Side-chain requirements of a minibinder for a bacterial Mrr domain protein

The target is a bacterial protein containing a type IV restriction endonuclease Mrr domain, and the binder is a 71-residue miniprotein.

Target sequence: MGFEPPRLCVQVKSGNDPVDVKVLRELQGVMKNFGAESGLLVSWGGFKPTVISEGRRLFFEIRLWDSGNLIEAVLNHYDELPAELQAELPLKRVWALVLQE

Starting binder: EIDSVIVVVPLPKPPTELTFVIAALHALRELRRLRRSPPKNVEGVERIVVVDEDGKVLAEYDLAALYRKLQ

Structure prediction before any mutation:
């Protein structure tokens, strides 16, 4: 009855192709296998329209972030990040290069 | 071939945006690392799942069990 904490599953996909519904369904399967009540799918290539529609229905289960969503969230919380992550990811310089592309 | 990484995090509290960001950054870091070497311990992450471009699971690493044995 709640002897184990719930899990969170976060998937990061850095390719440029938009995520298909198959990827979303596979993540749901992984969440079920590991007892996750919440999930996040991050995709640099964004999401196909059908995935976005499914994401709205599944919001309380799985959130969808594109690169812009991730960048904004990182910037909002950068000072709260573990020092290891701050030091290993020179995110400010990387963000500038990506935006000027 | 490795396309993406899923990190599995135990959560004694409801996730916040910070929780999502930390886990996402760990997943990104491990995606870059796993093409070169097996994962090392990652604080706050109990499991790493490696997937291909179709979402099929290629490998799983149970980091929580590894940590308990090493301590």
């Amino acid at each position: 009855m709640g002897f184990e904490p719930p899990r969170l599953c976060v998937q990061v996909k850095s390719g440029n192709d938009p995520v298909d519904v198959k990827v979303l369904r596979e993540l749901q399967g992984v969440m079920k296998n590991f007892g996750a009540e919440s999930g996040l799918l991050v995709s640099w290539g964004g999401f196909k329209p059908t995935v976005i529609s499914e994401g709205r229905r599944l919001f309380f289960e799985i959130r969808l972030w594109d690169s812009g969503n991730l960048i904004e969230a990182v910037l909002n919380h950068y000072d709260e990040l573990p020092a290891e992550l701050q030091a290993e990811l020179p995110l400010k310089r990387v963000w500038a290069l990506v935006l000027q592309e | 071939e490795i396309d993406s990484v899923i990190v599995v995090v135990p959560l004694p509290k409801p996730p916040t945006e910070l929780t999502f960001v930390i886990a996402a950054l760990h997943a990104l870091r491990e995606l870059r690392r796993l093409r070169r070497s097996p994962p090392k311990n990652v604080e706050g992450v109990e499991r790493i799942v490696v997937v291909d471009e179709d979402g099929k699971v290629l490998a799983e690493y149970d980091l929580a069990a590894l940590y308990r044995k090493l301590q």

The site combines an exposed strand edge with a neighbouring, largely hydrophobic surface. The binder's first strand pairs with the target backbone from Pro6 to Val12, while its first helix lies against target residues including Leu40, Trp65, Val74 and Leu85. All structures and outcomes here are computational predictions, and none comes from an experiment. Each round edits the best design so far, called the reference, and is compared with it.

1. Predicted affinity after Val7Pro and Ala23Ser stands far below that of the reference. Binder Val7 makes backbone hydrogen bonds with target Val10, on which binder Ala23 also packs. The variant has no reliable pose. Proline lacks the amide hydrogen used in strand pairing, and serine adds polarity to a hydrophobic contact, so either could be responsible.

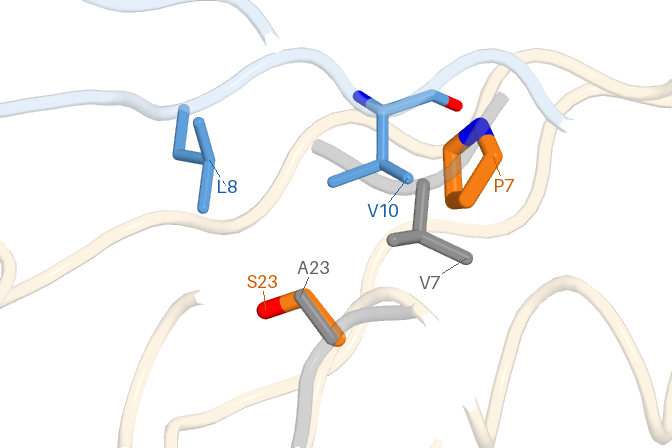
Val7Pro and Ala23Ser near target Leu8 and Val10, with old side chains in gray, new ones in orange and target residues in blue. The close-ups each come from a single predicted structure, whose polar contacts are dashed; the text goes by what most predictions agree on, which may be fewer bonds.

2. Our model estimates that Ile6Leu and Leu11Phe leave binding essentially unchanged. On the first strand, Leu6 keeps isoleucine's contacts with target Cys9, Gln11, Leu27 and Val30. In the following loop, Phe11 retains the backbone hydrogen bond to target Pro6 and adds packing on it. Both replacements seem to fill the existing roles.

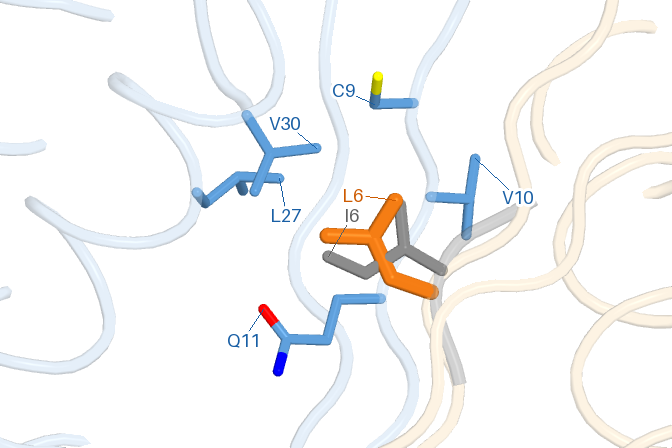
Ile6Leu with target Cys9, Val10, Gln11, Leu27 and Val30.

3. The binder bearing Ile6Phe and Arg33Met is predicted to stick far worse than the reference. Its placement becomes uncertain. Methionine cannot form helical Arg33's salt bridge to target Glu88, but that bridge also disappears harmlessly in round 2. Suspicion therefore falls on the phenyl ring, which may be too bulky beside target Leu27 and Val30.

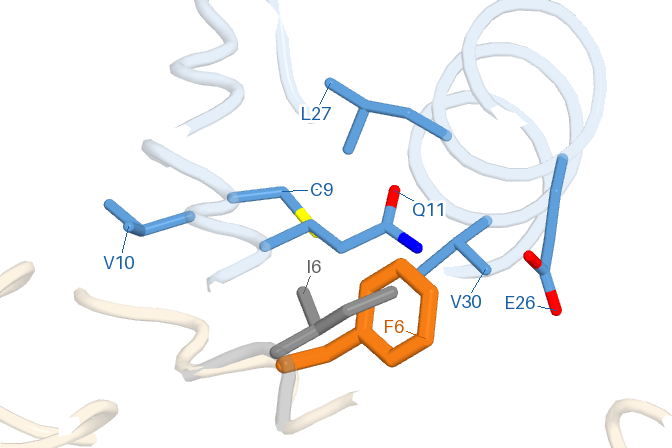
Ile6Phe with target Cys9, Val10, Gln11, Glu26, Leu27 and Val30.

4. Computed affinity after Ile6Val and Phe20Trp stands about level with that of the reference. The shorter Val6 packs only on target Gln11. On the first helix, Trp20 keeps target Leu8, Leu40 and Trp65, gives up Arg63, and reaches Val10, Ser38 and Gly39. A gain may offset a loss, or both edits may be neutral.

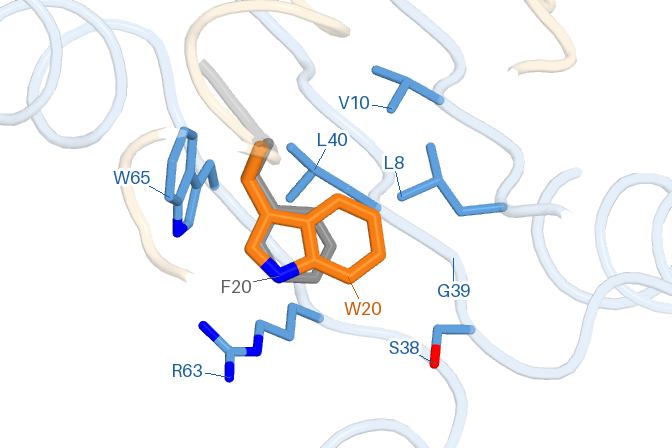
Phe20Trp with target Leu8, Val10, Ser38, Gly39, Leu40, Arg63 and Trp65.

5. Our model estimates that Leu11Asp has little effect on binding. Aspartate gives up packing on target Leu8 but lies against Pro6 and Arg7, and the backbone hydrogen bond to Pro6 persists. Since leucine, phenylalanine and aspartate are all tolerated, this loop position probably contributes mainly through its backbone.

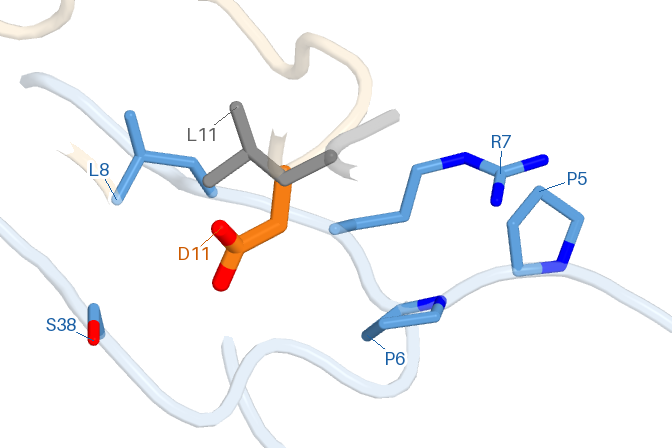
Leu11Asp with target Pro5, Pro6, Arg7, Leu8 and Ser38.

6. The binder bearing Asp3Trp and Ile22Tyr is expected to stick worse than the reference. Near the binder's amino terminus, Trp3 exchanges a salt bridge with target Lys13 for a backbone hydrogen bond to Ser14. Helical position 22 shifts from target Pro82 to Leu85. Lost charge pairing or awkward aromatic bulk could explain the decline.

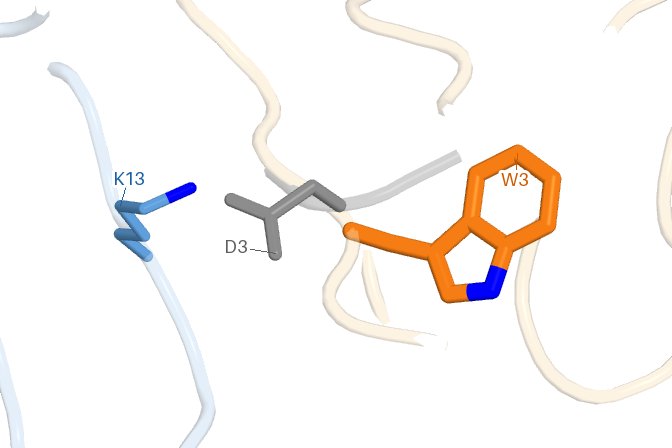
Asp3Trp beside target Lys13.

7. Predicted affinity after Val7Lys and Leu31Asn falls far below that of the reference. No dependable pose emerges. Lysine could still pair its backbone with target Val10, but it puts a charge in hydrophobic surroundings. Helical Leu31 only grazes target Val12 and Ser14, yet may support the binder's fold. Neither edit can be singled out.

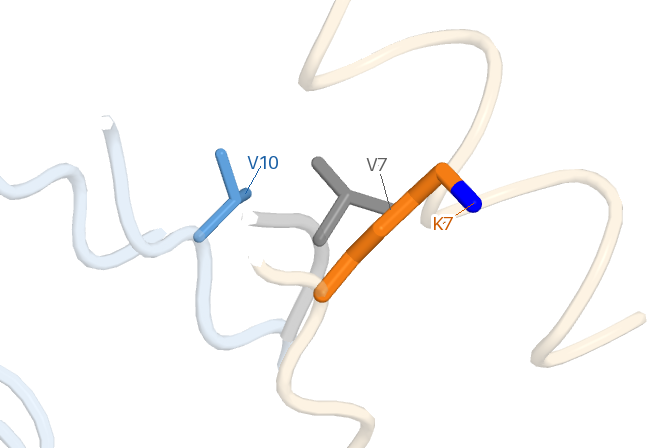
Val7Lys beside target Val10.

8. Our model estimates that Glu60Ile leaves binding much as it is. Glu60, on the binder's third strand, just brushes target Phe34, and isoleucine makes no lasting contact with the target. Added hydrophobicity presumably brings little where it finds no partner.

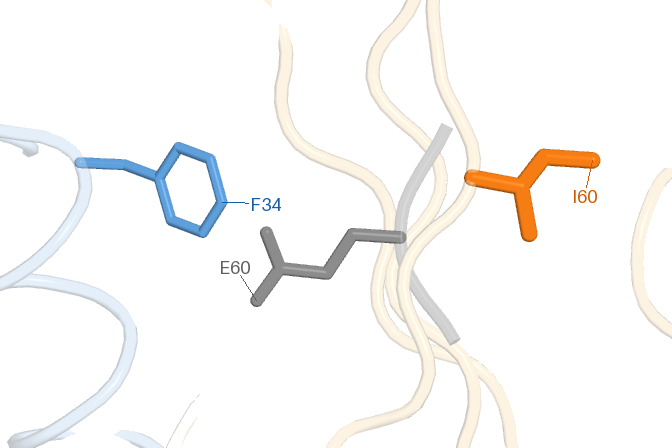
Glu60Ile near target Phe34.

9. The binder bearing Glu60Asp is predicted to stick about as well as the reference. The shorter acid keeps the same marginal contact with target Phe34. Together with round 8, this suggests that position 60 is peripheral.

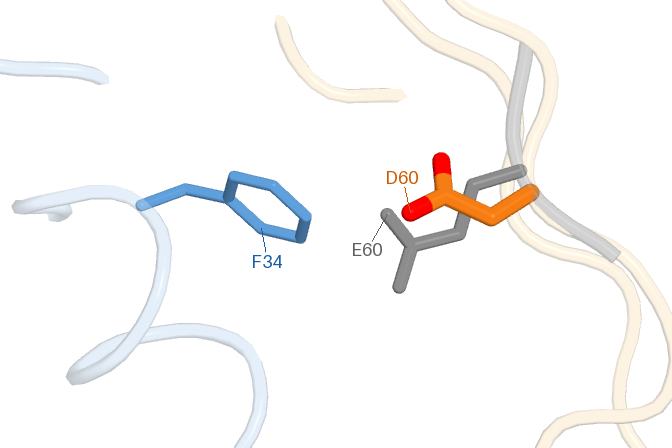
Glu60Asp near target Phe34.

10. Computed affinity after Ala27Val and Arg29Asn stands far below that of the reference. In the first helix, Ala27 packs on target Val12, and Arg29 forms salt bridges with target Glu84 and Glu88. The variant cannot be placed with confidence. Valine may crowd a close contact, while short, neutral asparagine cannot replace the charge pairs.

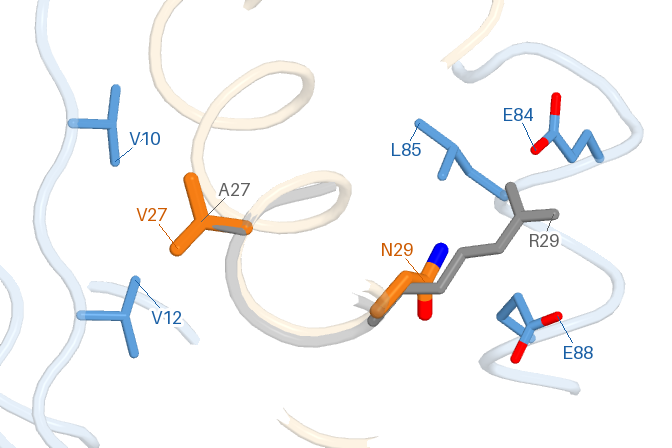
Arg29Asn and Ala27Val with target Val10, Val12, Glu84, Leu85 and Glu88.

11. Our model estimates that Leu66Val and Tyr67Leu greatly boost binding. Neither original residue, both on the binder's second helix, touches the target consistently. Val66 now packs on target Asn33 and Leu67 on target Glu26, while binder Asp3 trades its salt bridge with target Lys13 for hydrogen bonds to Ser14. The smaller side chains may let this helix settle against the target, although their separate contributions are unknown. Both edits are carried into the new reference.

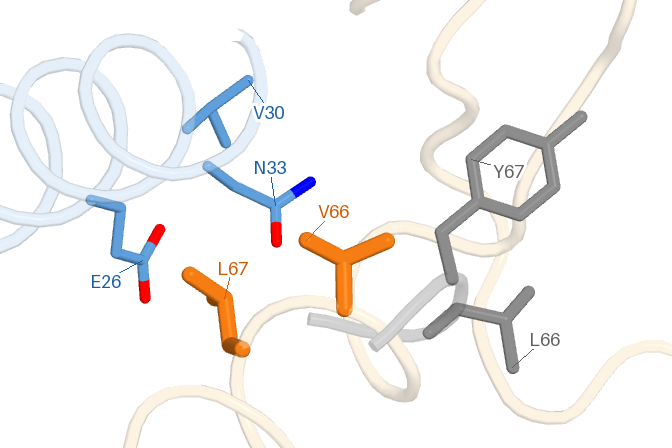
Tyr67Leu and Leu66Val with target Glu26, Val30 and Asn33, the old binder laid onto the new pose.

12. The binder bearing Asp3Leu and Ile48Ser is predicted to stick far worse than the new reference. Leu3 loses the hydrogen bonds to target Ser14 and the packing on Gly15. On the second strand, Ser48 abandons isoleucine's contacts with target Val30 and Phe34. A polar attachment and a hydrophobic one vanish together, and either loss may matter.

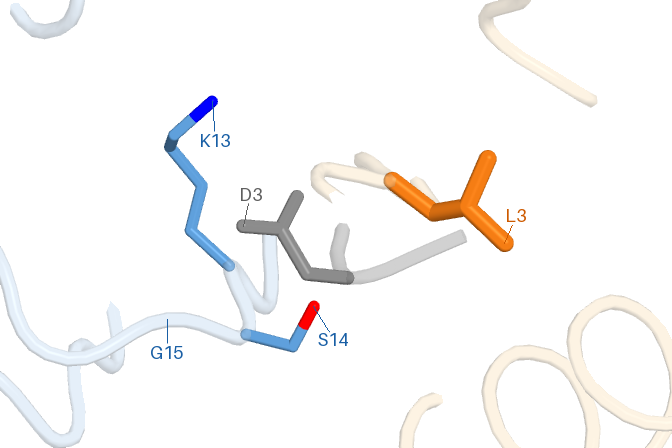
Asp3Leu with target Lys13, Ser14 and Gly15.

13. Predicted affinity after Thr19Val stands far below that of the reference. Thr19, in the first helix, makes only slight contact with target Leu8, yet the variant has no trustworthy pose. The contacts do not explain this. Valine is similar in shape, so the missing hydroxyl may have a structural role within the binder.

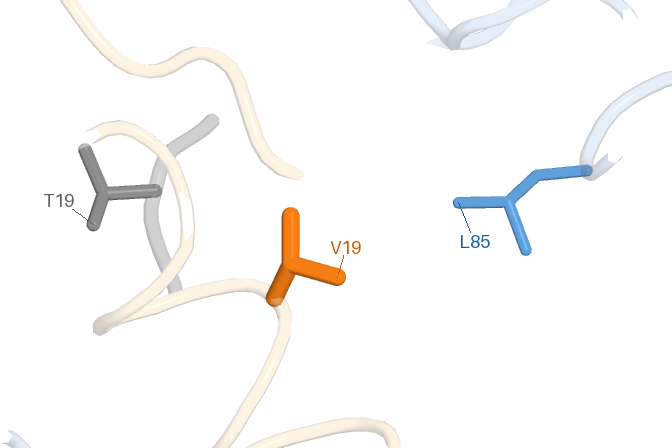
Thr19Val with target Leu85, the variant laid onto the earlier design's pose.

14. Our model estimates that Leu28Asp and Leu63Thr hardly change binding. In the first helix, Asp28 loses leucine's packing on target Val12 and Trp44, while position 63 in the second helix remains marginal near target Val30. Binder Asp3 regains its salt bridge to target Lys13, and binder Leu67 reaches target Gly29. These gains may compensate, or Leu28's packing may be dispensable.

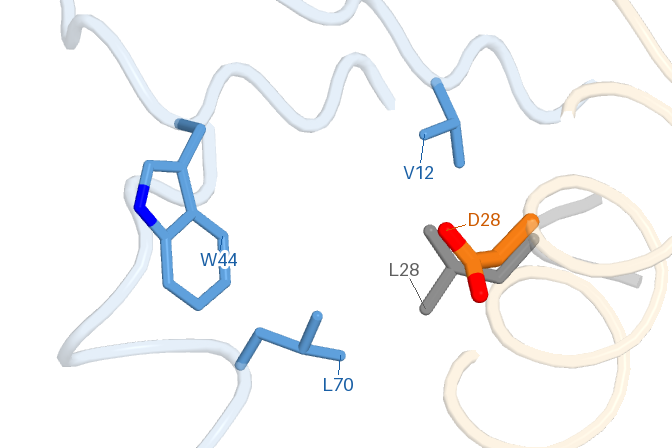
Leu28Asp with target Val12, Trp44 and Leu70.

15. The binder bearing Val5His is expected to stick far worse than the reference. Val5 pairs its backbone with target Val12, whereas histidine loses that pairing and merely skims target Gln11. A larger, polar ring probably seats this end of the strand less well than compact, β-branched valine.

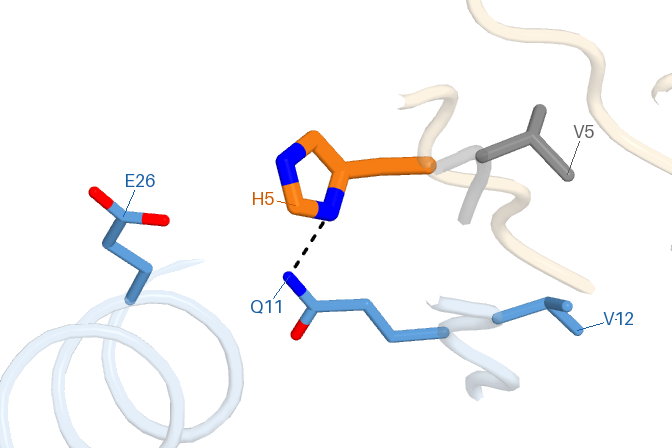
Val5His with target Gln11, Val12 and Glu26.

16. Computed affinity after Arg29Gln and Ile48Leu lies far below that of the reference. Gln29 hydrogen-bonds to target Glu88, but the salt bridges to Glu84 and Glu88 are gone. Leu48, though still hydrophobic, no longer rests on target Val30 and Phe34. Rounds 10 and 12 also point to these positions, but neither position is ever edited alone.

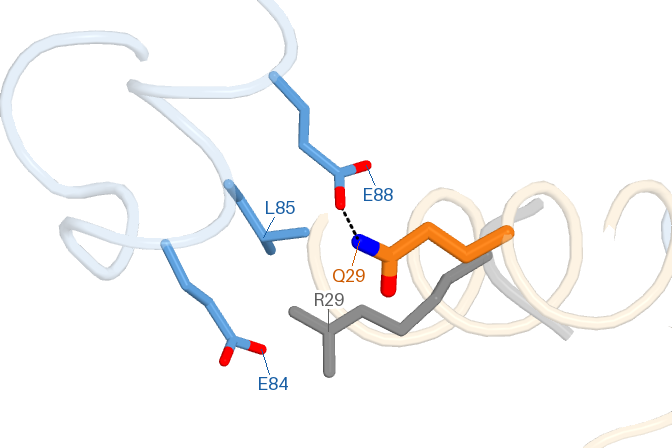
Arg29Gln with target Glu84, Leu85 and Glu88.

17. Our model estimates that Val5Ser sharply diminishes binding. Serine preserves the backbone pairing with target Val12, but binder Ile6 loses contact with target Leu27, and binder Leu28 with target Val12. Since both a smaller and a larger polar residue fare badly, valine's hydrophobic shape and strand preference appear to matter beyond the hydrogen bonds.

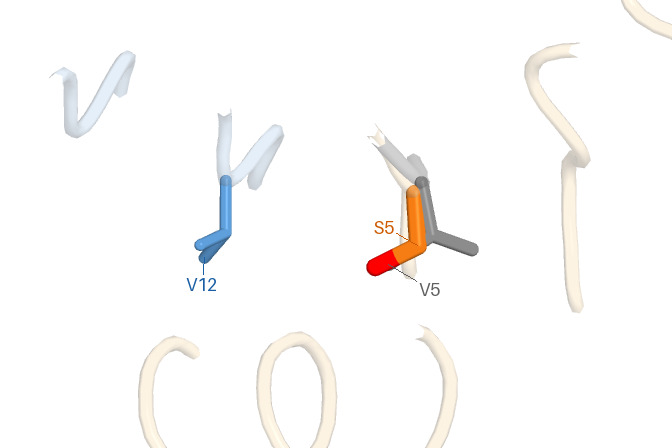
Val5Ser beside target Val12.

18. The binder bearing Glu46Thr is predicted to stick better than the reference. Glu46, on the second strand, forms a salt bridge with target Lys13 but also sits near the like charge of target Glu26. Neutral threonine only lightly touches target Gln11. Binder Asp3 takes over the bridge to Lys13, and binder Leu63 packs on Glu26. The edit probably relieves repulsion without leaving the lysine unpaired, and it is retained.

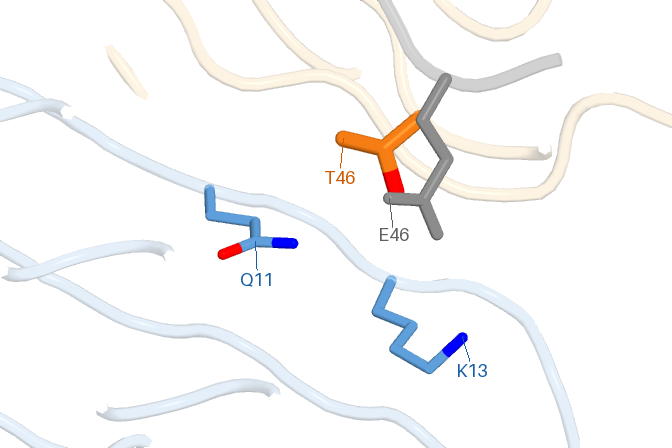
Glu46Thr with target Gln11 and Lys13.

The best design overall combines Glu46Thr, Leu66Val and Tyr67Leu. Its interface is modelled with confidence, and its predicted binding far exceeds that of the starting binder.

Final binder: EIDSVIVVVPLPKPPTELTFVIAALHALRELRRLRRSPPKNVEGVTRIVVVDEDGKVLAEYDLAAVLRKLQ

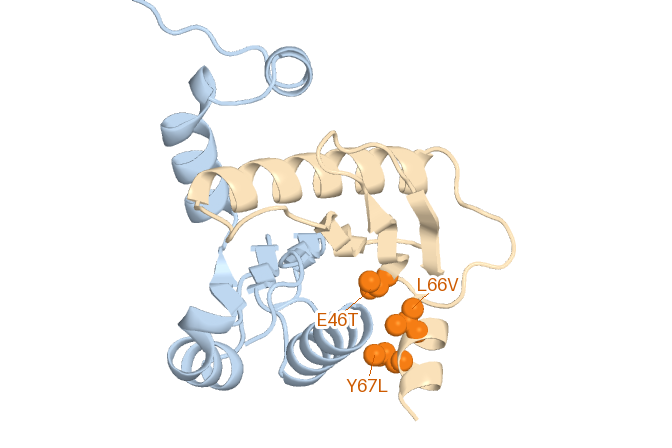
The final complex, with the target in pale blue, the binder in pale orange and side chains that differ from the start as orange spheres.

The predictions favor a binder that pairs positions 5, 7, 9 and 11 with the backbone of target Val12, Val10, Leu8 and Pro6. Valine is preferred at 5 and is the safer choice at 7, while 6 suits an aliphatic residue and 11 is permissive. The first helix supplies an aromatic at 20 against target Leu40 and Trp65, aliphatic residues at 21 and 25 near target Val74, and small alanines at 23 and 27. Thr19 is best kept.

Around this core, the predictions favor Asp3 beside target Lys13 and Ser14, Arg29 facing target Glu84 and Glu88, and Ile48 on target Val30 and Phe34, although the evidence for these comes from paired edits. The gains come from Val66 with Leu67 against the target helix bearing Glu26 and Asn33, and from a neutral residue at 46. The features to avoid are polar residues at 5, an acid at 46 near target Glu26 and, less certainly, proline or lysine at 7 and an aromatic ring at 6.